The target is a DUF7226 domain-containing protein from an unclassified Prevotella.

Target sequence: MKKLLPQANTLATVIRTFKFIANTMNCTLNDIADFNKFEVRQAAYYSNACYFLELIDENLKLTSLGEDIMQDPKRAKVRIYEQIIKNELIGQLFAKTALYPRRTAIKEGKELVRGLYPEYGEAVIDRRTKCLIGWCEEIIDYMKTQNNS

Starting minibinder: QEVSDEEYEDVDELAKEFFRALRNARKSGDDDEDIAKELRRLAEWLLKYLSARADVEDSRDDLDDDDD

Predicted structure:
């Protein structure tokens, strides 16, 4: 099944939601909404982000990757960053985000998303591209902290 | 024998190499696929090594909402 591109704008919340799912027996979208203090629609966005990254299945259960990551939760953030960049589409958006000012990266990124998801309307393309570029920006900012010595 | 001083310095070298390549590409306006691919590969390797070191470095990072 073709996975829906994420629109969960806050990567820290994606990671927090994944850990919550991992620690909650029979987790539901309502549980996620209550945990994050937002509406069920937002919970669907954040669970879809986890599903897109192969951390959970469509039933909100951990995949073997998700289980492996949670064997050492201290490393979960960085391992999830790695999973994000390994995604072929997001890896290409990462390069654009690193190379260009934000406005140009969005313009270039939208063309890439439009080519891969011709069924998406323009507003959807815009929201998903901005979400993914935002994730890439957070990862780049993290990498900058490792370079400052 | 597999773990050496060179591997210990690989993270620092990868970080320097990534940001040097990035600065050079931004400065020249060069944006071809080879440069984009190289930046992605460097980032993947850097994150791989950072993941292997996370329990030493991440315990000193800024506050995370999941930090107890």
């Amino acid at each position: 099944m073709k996975k829906l591109l994420p629109q969960a704008n806050t990567l820290a919340t994606v990671i927090r939601t994944f850990k919550f799912i991992a620690n909650t027996m029979n987790c539901t979208l309502n549980d996620i909404a209550d945990f994050n203090k937002f509406e069920v629609r937002q919970a669907a966005y954040y669970s879809n982000a986890c599903y897109f990254l192969e951390l959970i299945d469509e039933n909100l259960k951990l995949t073997s990757l998700g289980e492996d990551i949670m064997q050492d939760p201290k490393r979960a953030k960085v391992r999830i960053y790695e999973q994000i960049i390994k995604n072929e589409l997001i890896g290409q958006l990462f390069a654009k985000t690193a190379l260009y000012p934000r406005r140009t990266a969005i313009k270039e990124g939208k063309e890439l998303v439009r080519g891969l998801y011709p069924e998406y309307g323009e507003a959807v393309i815009d929201r998903r591209t901005k979400c993914l570029i935002g994730w890439c920006e957070e990862i780049i900012d993290y990498m900058k902290t490792q370079n400052n010595s | 024998q597999e773990v050496s001083d060179e591997e210990y310095e690989d993270v620092d070298e990868l970080a320097k190499e990534f940001f040097r390549a990035l600065r050079n590409a931004r400065k020249s306006g060069d944006d071809d696929e080879d440069i984009a691919k190289e930046l992605r590969r460097l980032a993947e390797w850097l994150l791989k090594y950072l993941s292997a070191r996370a329990d030493v470095e991440d315990s000193r990072d800024d506050l995370d909402d999941d930090d107890d």

Structures and binding changes here are computed rather than measured, with each outcome reflecting how a prediction rates that variant's interface.

Round 1 makes the mutation A36Q, which is predicted to strengthen binding greatly. Ala36, in the binder's second helix, only grazes the target's Ala95 and Leu99, while the longer glutamine rests against both. Its extra carbons probably fill space that a methyl group leaves empty. Farther along the helix, binder Leu50 picks up a contact with target Tyr142. This variant becomes the current lead.

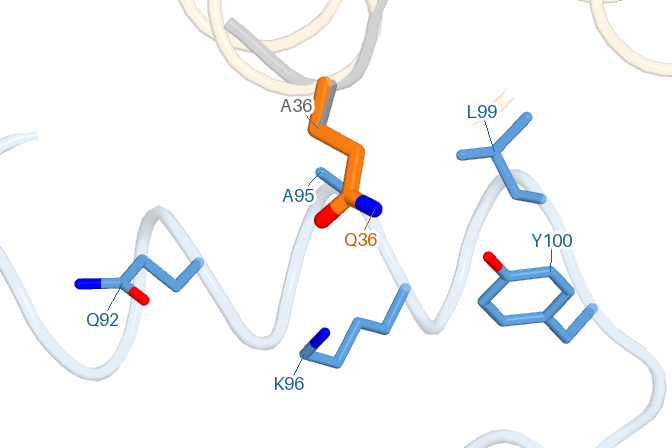
A36Q beside target Ala95, Lys96 and Leu99, with the old side chain in gray, the new one in orange and target residues in blue. In every panel, a dashed line is a polar contact in that particular model; the text counts only contacts that most of the models share.

Round 2 tries D61G + D64S, and the ranking is essentially unchanged. These aspartates lie in the binder's acidic tail, where they only brush the target's Lys77 and Arg16. Neither replacement holds a steady contact, and binder Leu50 slips off target Tyr142. The two charges appear to contribute little, and the lead stays.

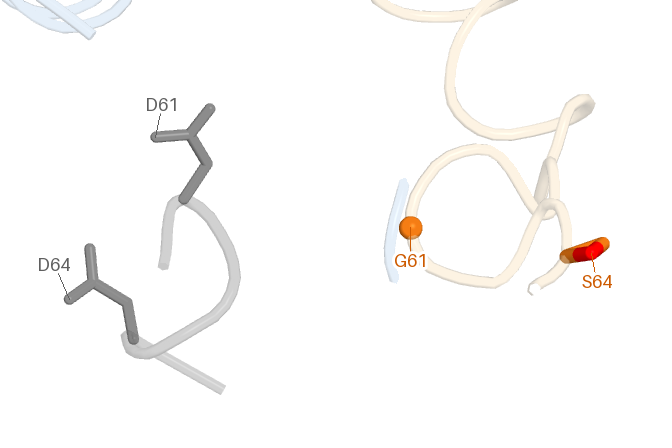
D61G + D64S, with the old binder overlaid on the new pose and no target residue near enough to draw.

In round 3, R40Y + A52N gives a large predicted loss. Binder Arg40, in the second helix, hydrogen bonds to the backbone of target Ile85, Lys86 and Asn87, lies against Gly91 and forms a salt bridge with Glu88. Binder Ala52 has only a faint contact with target Arg75. Giving up the arginine's network with nothing to compensate could be costly, but the variant cannot be placed reliably on the target, and the two mutations can't be separated.

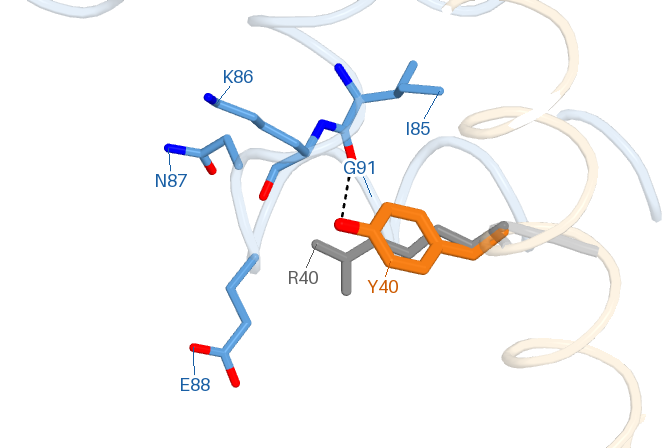
R40Y with target Ile85, Lys86, Asn87, Glu88 and Gly91.

Round 4 combines A15R + R40I + S51D and ranks far lower than the current lead. In the lead, Ala15 of the first helix sits against target Gln146 and Asn147, while Ser51 of the second touches target Val78 and Arg79 and hydrogen bonds to Glu82. The variant adds a charge at each site and removes Arg40's salt bridge. No dependable binding mode emerges to show which change matters.

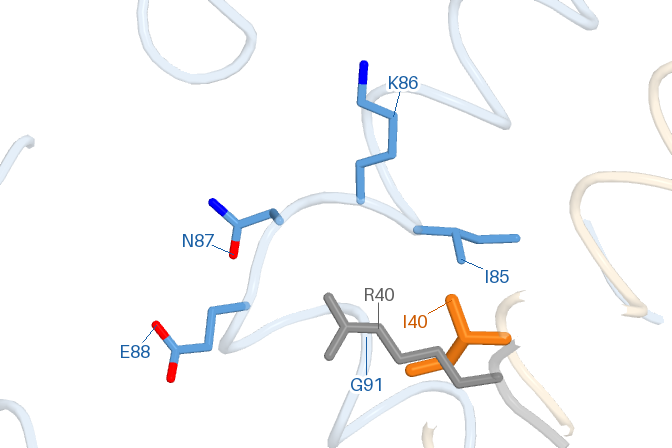
R40I next to the target stretch from Ile85 to Glu88, along with Gly91.

Round 5 brings A54I + D55G, a pair expected to enhance affinity. Near the end of the binder's second helix, Ala54 hardly reaches target Arg75, whereas isoleucine settles against both Lys74 and Arg75. Those side chains have long hydrocarbon stems that can plausibly accommodate a nonpolar neighbor. Position 55 is marginal before and after, though its share of the gain is unknown. Binder Leu47 also gains target Val78, and binder Lys16 loses a backbone hydrogen bond to target Asn147. Both mutations join the lead.

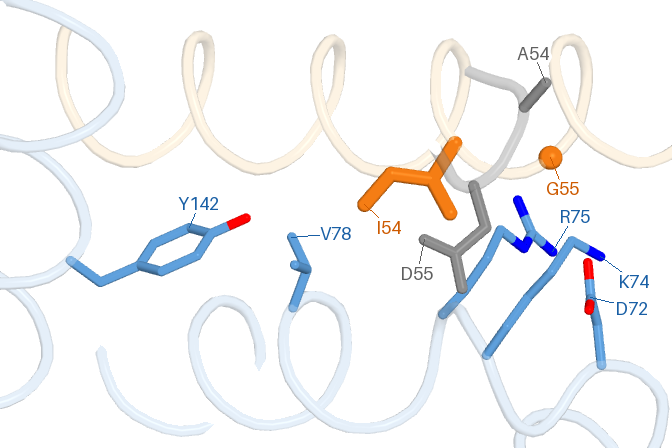
A54I + D55G near target Asp72, Lys74, Arg75 and Val78.

Round 6, Q36Y + R40I, is inferior by the score. The binder's new tyrosine keeps what Gln36 has, contact with target Ala95 and Leu99 and a hydrogen bond to Lys96, and also leans on that lysine. Binder Ile40 retains only target Gly91, giving up the backbone hydrogen bonds and the salt bridge to Glu88. The added packing may be too little to repay those losses in this combination, so the lead is kept.

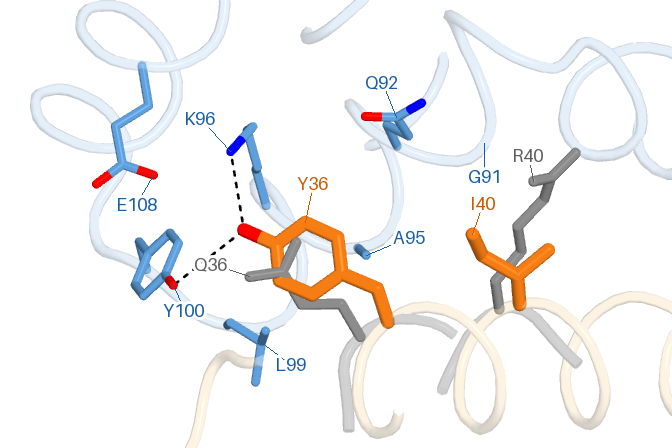
Q36Y + R40I with target Gly91, Ala95, Lys96 and Leu99.

With R26A + Q36M in round 7, predicted binding weakens sharply. Arg26, in the binder's first helix, donates a hydrogen bond to the backbone of target Ala98, which alanine's side chain cannot do. Methionine is long enough to pack like Gln36 but lacks the amide that bonds to target Lys96. Removing both polar links may be the problem, although the predicted complex is too uncertain to confirm it.

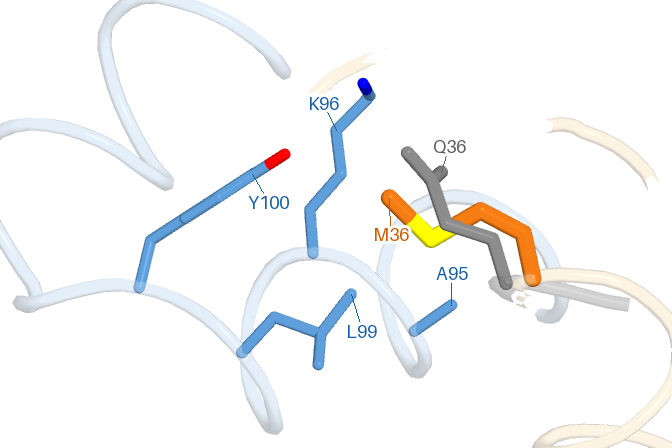
Q36M among target Ala95, Lys96, Leu99 and Tyr100.

Round 8 tests D12E + L39F, which is expected to reduce affinity substantially. Binder Asp12 has no lasting contact with the target, and glutamate preserves its charge. Binder Leu39, in the second helix, rests on target Leu99. A rigid aromatic ring might crowd that spot, making it the likelier cause, but the model finds no convincing arrangement in which to check.

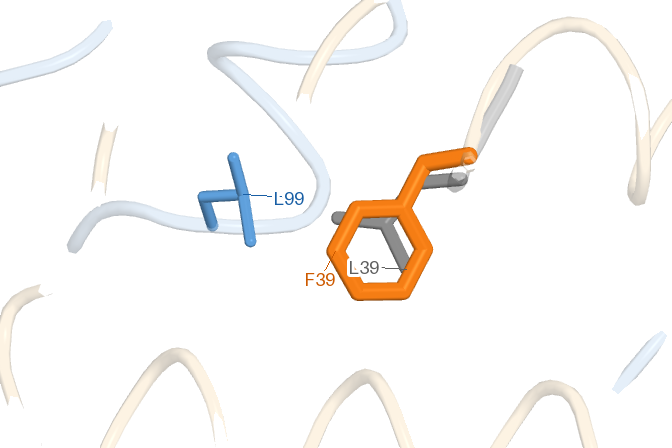
L39F beside target Leu99.

Round 9 pairs A15R + R26K, and the result is a predicted gain. Binder Ala15 simply touches target Asn147. Arginine keeps that contact and hydrogen bonds to the backbone of target Met143 and Lys144, at the end of a helix, where exposed carbonyl oxygens generally welcome a positive donor. Binder Lys26 lies against target Leu99 in place of arginine's bond to Ala98. Binder Phe19 and Ile54 each shed a contact. The new hydrogen bonds are an appealing explanation, but neither mutation is tested alone, and both are carried forward.

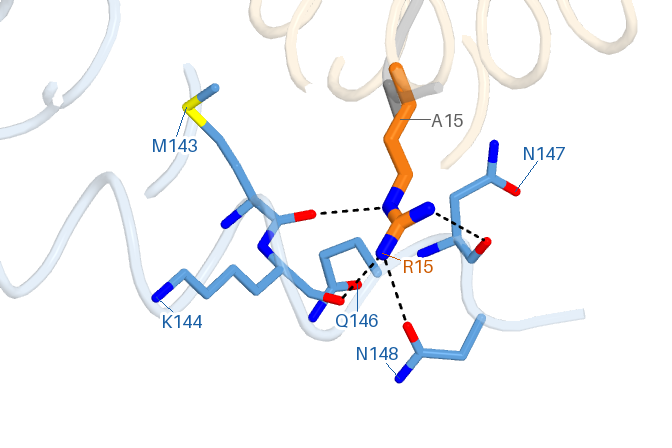
A15R with target Met143, Lys144, Gln146 and Asn147.

In round 10, F19L + A43I is far inferior by the score. Phe19 in the binder's first helix covers target Met143 and Lys144, and Ala43 in the second fits against Phe94 and Met143. One mutation shrinks a side chain and the other enlarges one, on the same hydrophobic patch. That could spoil a close fit, though the variant's position on the target is too doubtful to tell.

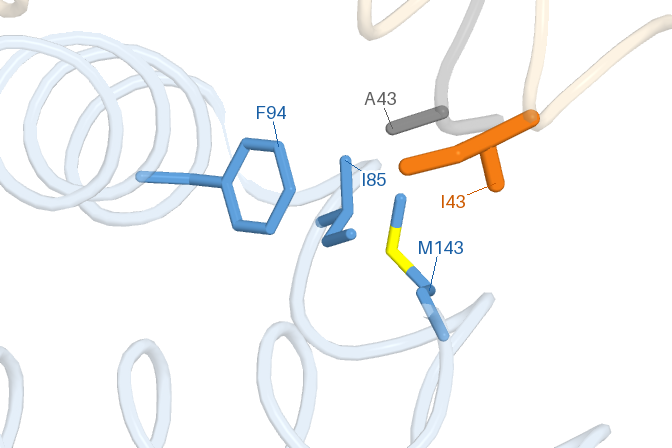
A43I, overlaid on the earlier design's pose, with target Ile85, Phe94 and Met143.

Round 11 introduces R40I + E44L + L46Y, all in the second helix, and ranks higher. Binder Ile40 trades the arginine's polar network for packing on target Gly91 and Ala95. Where binder Glu44 touches only target Ile85, leucine also meets Glu82 and Lys86, and it removes a negative charge near Glu82. Binder Tyr46 stays on target Met143. Nearby contacts reshuffle, with binder Leu50 moving from target Gln146 to Val78 and Tyr142, and binder Leu47 leaving Ile85 and Tyr142.

R40I appeared in two losing variants, so its value may depend on its neighbors, perhaps through a continuous nonpolar surface with Leu44. All three mutations enter the lead.

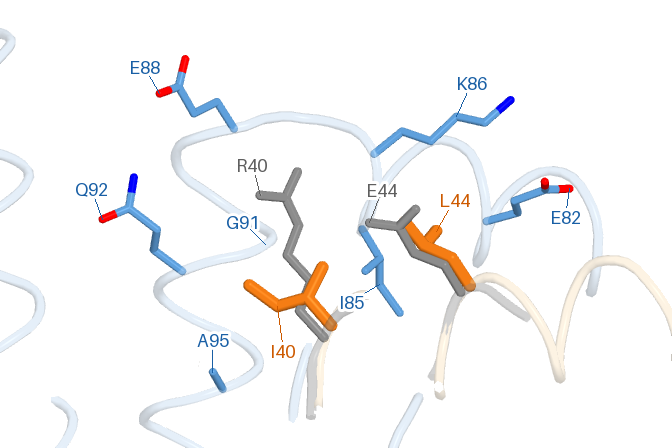
R40I + E44L facing target Glu82, Ile85, Lys86, Gly91 and Ala95.

Round 12 makes the single mutation D31T, with no appreciable change in predicted binding. In the loop between the binder's helices, threonine does what aspartate does, touching target Leu99 and Tyr100 and hydrogen bonding to the tyrosine. A small polar group seems sufficient here, charged or not. The lead keeps Asp31.

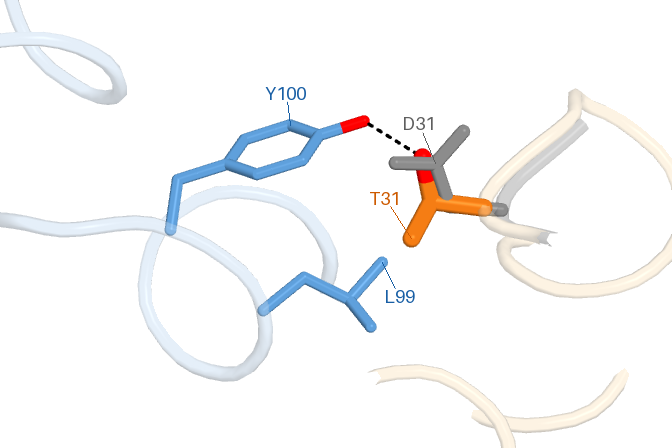
D31T beside target Leu99 and Tyr100.

R15Q + G55S + D58E, in round 13, scores about level with the current lead. Binder Gln15 preserves the arginine's hydrogen bonds to the backbone of target Met143 and Gln146, losing the one to Lys144, which suggests that a long neutral donor can also serve. Binder Ser55 remains peripheral. Binder Glu58 lies on target Lys74 as aspartate does, but comes close to the like-charged Asp72. None is adopted.

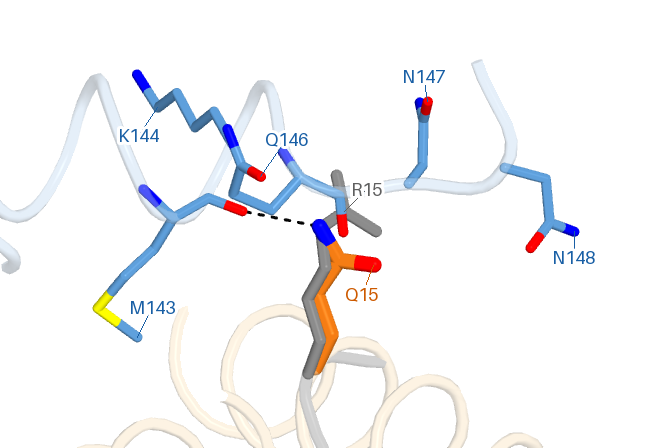
R15Q near target Met143, Lys144, Gln146 and Asn147.

Round 14 tries S51D + D66L, and predicted affinity holds steady. Binder Ser51 touches target Val78 and bonds through the backbone to Arg75. Aspartate instead forms a salt bridge with Arg75 and rests against Arg79. Position 66, in the tail, has no stable contact either way. The salt bridge may merely offset what is given up, since exposed charges already interact well with water. The lead is unchanged.

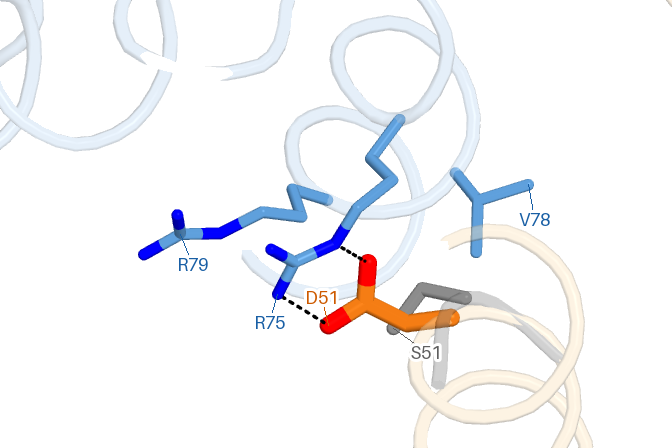
S51D with target Arg75, Val78 and Arg79.

In round 15, D68Q is neither a predicted gain nor a loss. The binder's last residue has no consistent contact with the target as aspartate or glutamine. A few distant contacts shift, including loss of the bond from binder Gln36 to target Lys96, but a mutation this remote doesn't readily explain them. Asp68 stays.

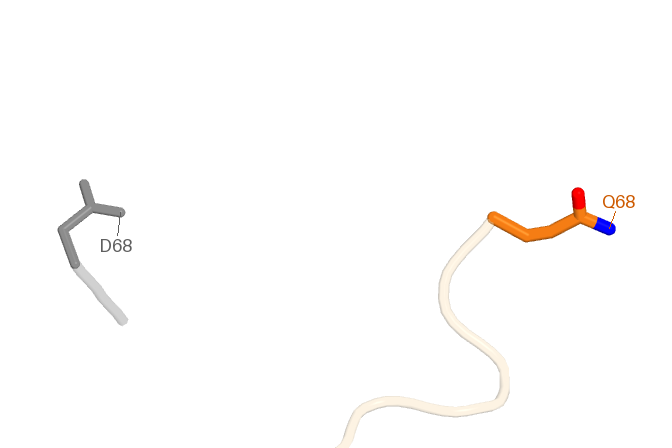
D68Q, with the old binder superimposed on the new pose and no target residue within drawing range.

Round 16 applies R15V + Q36A and is predicted to weaken binding severely. Valine's side chain cannot donate hydrogen bonds, and binder position 15 loses its hold on the target backbone around Met143. Binder Ala36 only skims target Gln92 and Ala95, undoing round 1. The binder shifts, its Phe18 leaving target Phe94 and its Ile40 leaving Ala95. New contacts at binder Tyr46, Leu50 and Ser51 apparently don't make up for this, and the lead stands.

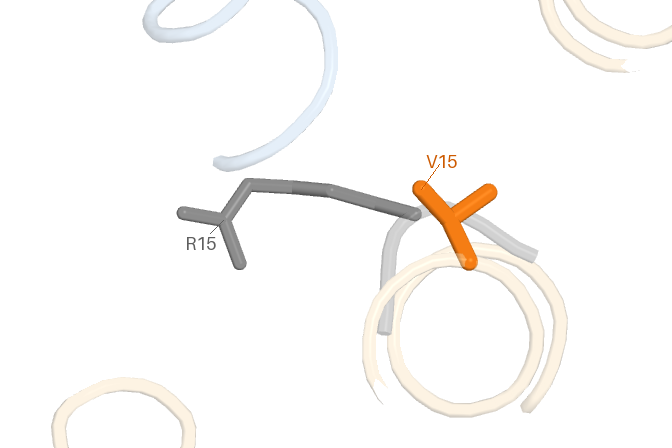
R15V, with the old binder overlaid on the new pose and no target residue close enough to show.

Round 17 changes one residue, A25G, and the variant ranks far lower. Position 25, in the binder's first helix, is only just in reach of target Leu99 before and after. Yet the binder moves, and its Arg15 exchanges backbone bonds to target Met143 and Lys144 for a bond to Asn147. Local contacts don't explain this. Glycine may loosen the helix or its packing within the binder, and the lead keeps alanine.

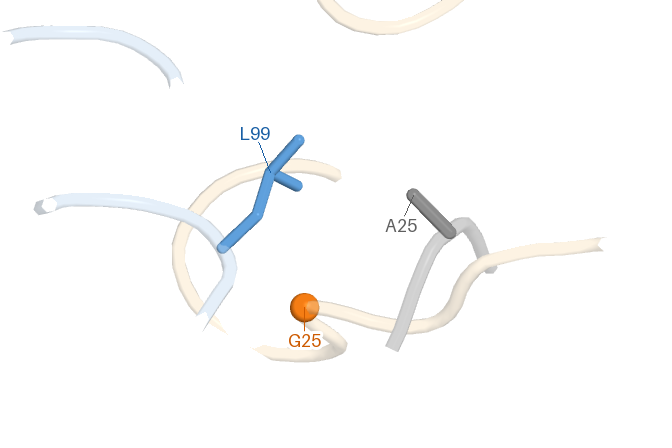
A25G beside target Leu99, with the old binder superimposed on the new pose.

Round 18 combines D12Y + L39V + I54R, for a steep predicted loss. Binder Tyr12 stays at the fringe, and binder Arg54 loses isoleucine's packing on target Lys74 and Arg75, possibly repelled by their positive charges. Binder Val39 touches target Phe94 and Ala95 as well as Leu99, but in a displaced complex where binder Arg15 again loses its backbone bonds to Met143 and Lys144. A residue can gain neighbors while the interface as a whole suffers. The mutations are dropped.

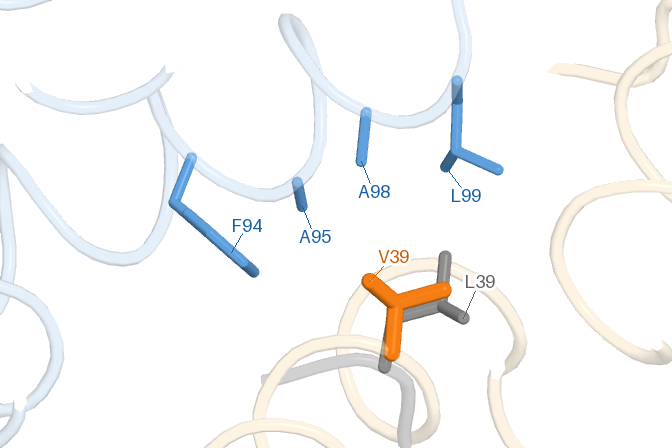
L39V among target Phe94, Ala95, Ala98 and Leu99.

The best design overall is the lead from round 11, carrying A15R + R26K + A36Q + R40I + E44L + L46Y + A54I + D55G. It ranks far above the starting binder, and its interface is predicted with confidence.

Final sequence: QEVSDEEYEDVDELRKEFFRALRNAKKSGDDDEDIQKELIRLALWYLKYLSARIGVEDSRDDLDDDDD

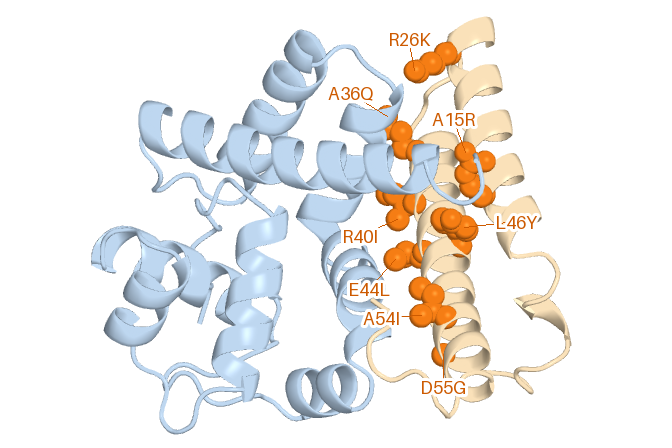
The whole final complex, with the target in pale blue, the binder in pale orange and the side chains that differ from the start as orange spheres.

Against this target, the predictions favor a closely fitted nonpolar center. Binder Phe18, Phe19, Ala43 and Tyr46 cover the target's Phe94 and Met143, while binder Leu22 and Leu39 meet Leu99. Along the second helix, Ile40, Leu44, Leu47, Leu50 and Ile54 extend that packing from target Ala95 past Ile85 and Val78 to Lys74 and Arg75. Ile40 is favored only in the variant that also brings Leu44 and Tyr46.

Around that center, they favor polar side chains with the right reach. Glutamine at binder position 36, the one gain traced to a single mutation, packs on target Ala95 and Leu99 and can bond to Lys96. Position 15 suits a long donor, arginine or glutamine, for the target backbone near Met143. Lys26 reaches the backbone of target Ala98 in the final model, and aspartate or threonine at binder position 31 serves target Tyr100.

The predictions argue against glycine at binder position 25 and alanine at 36. Less certainly, because these came in combinations, they disfavor resizing residues 19, 39 and 43, removing the donors at 15 and 26, and placing a positive charge at 54. The mutations tried in the acidic tail offer no predicted benefit.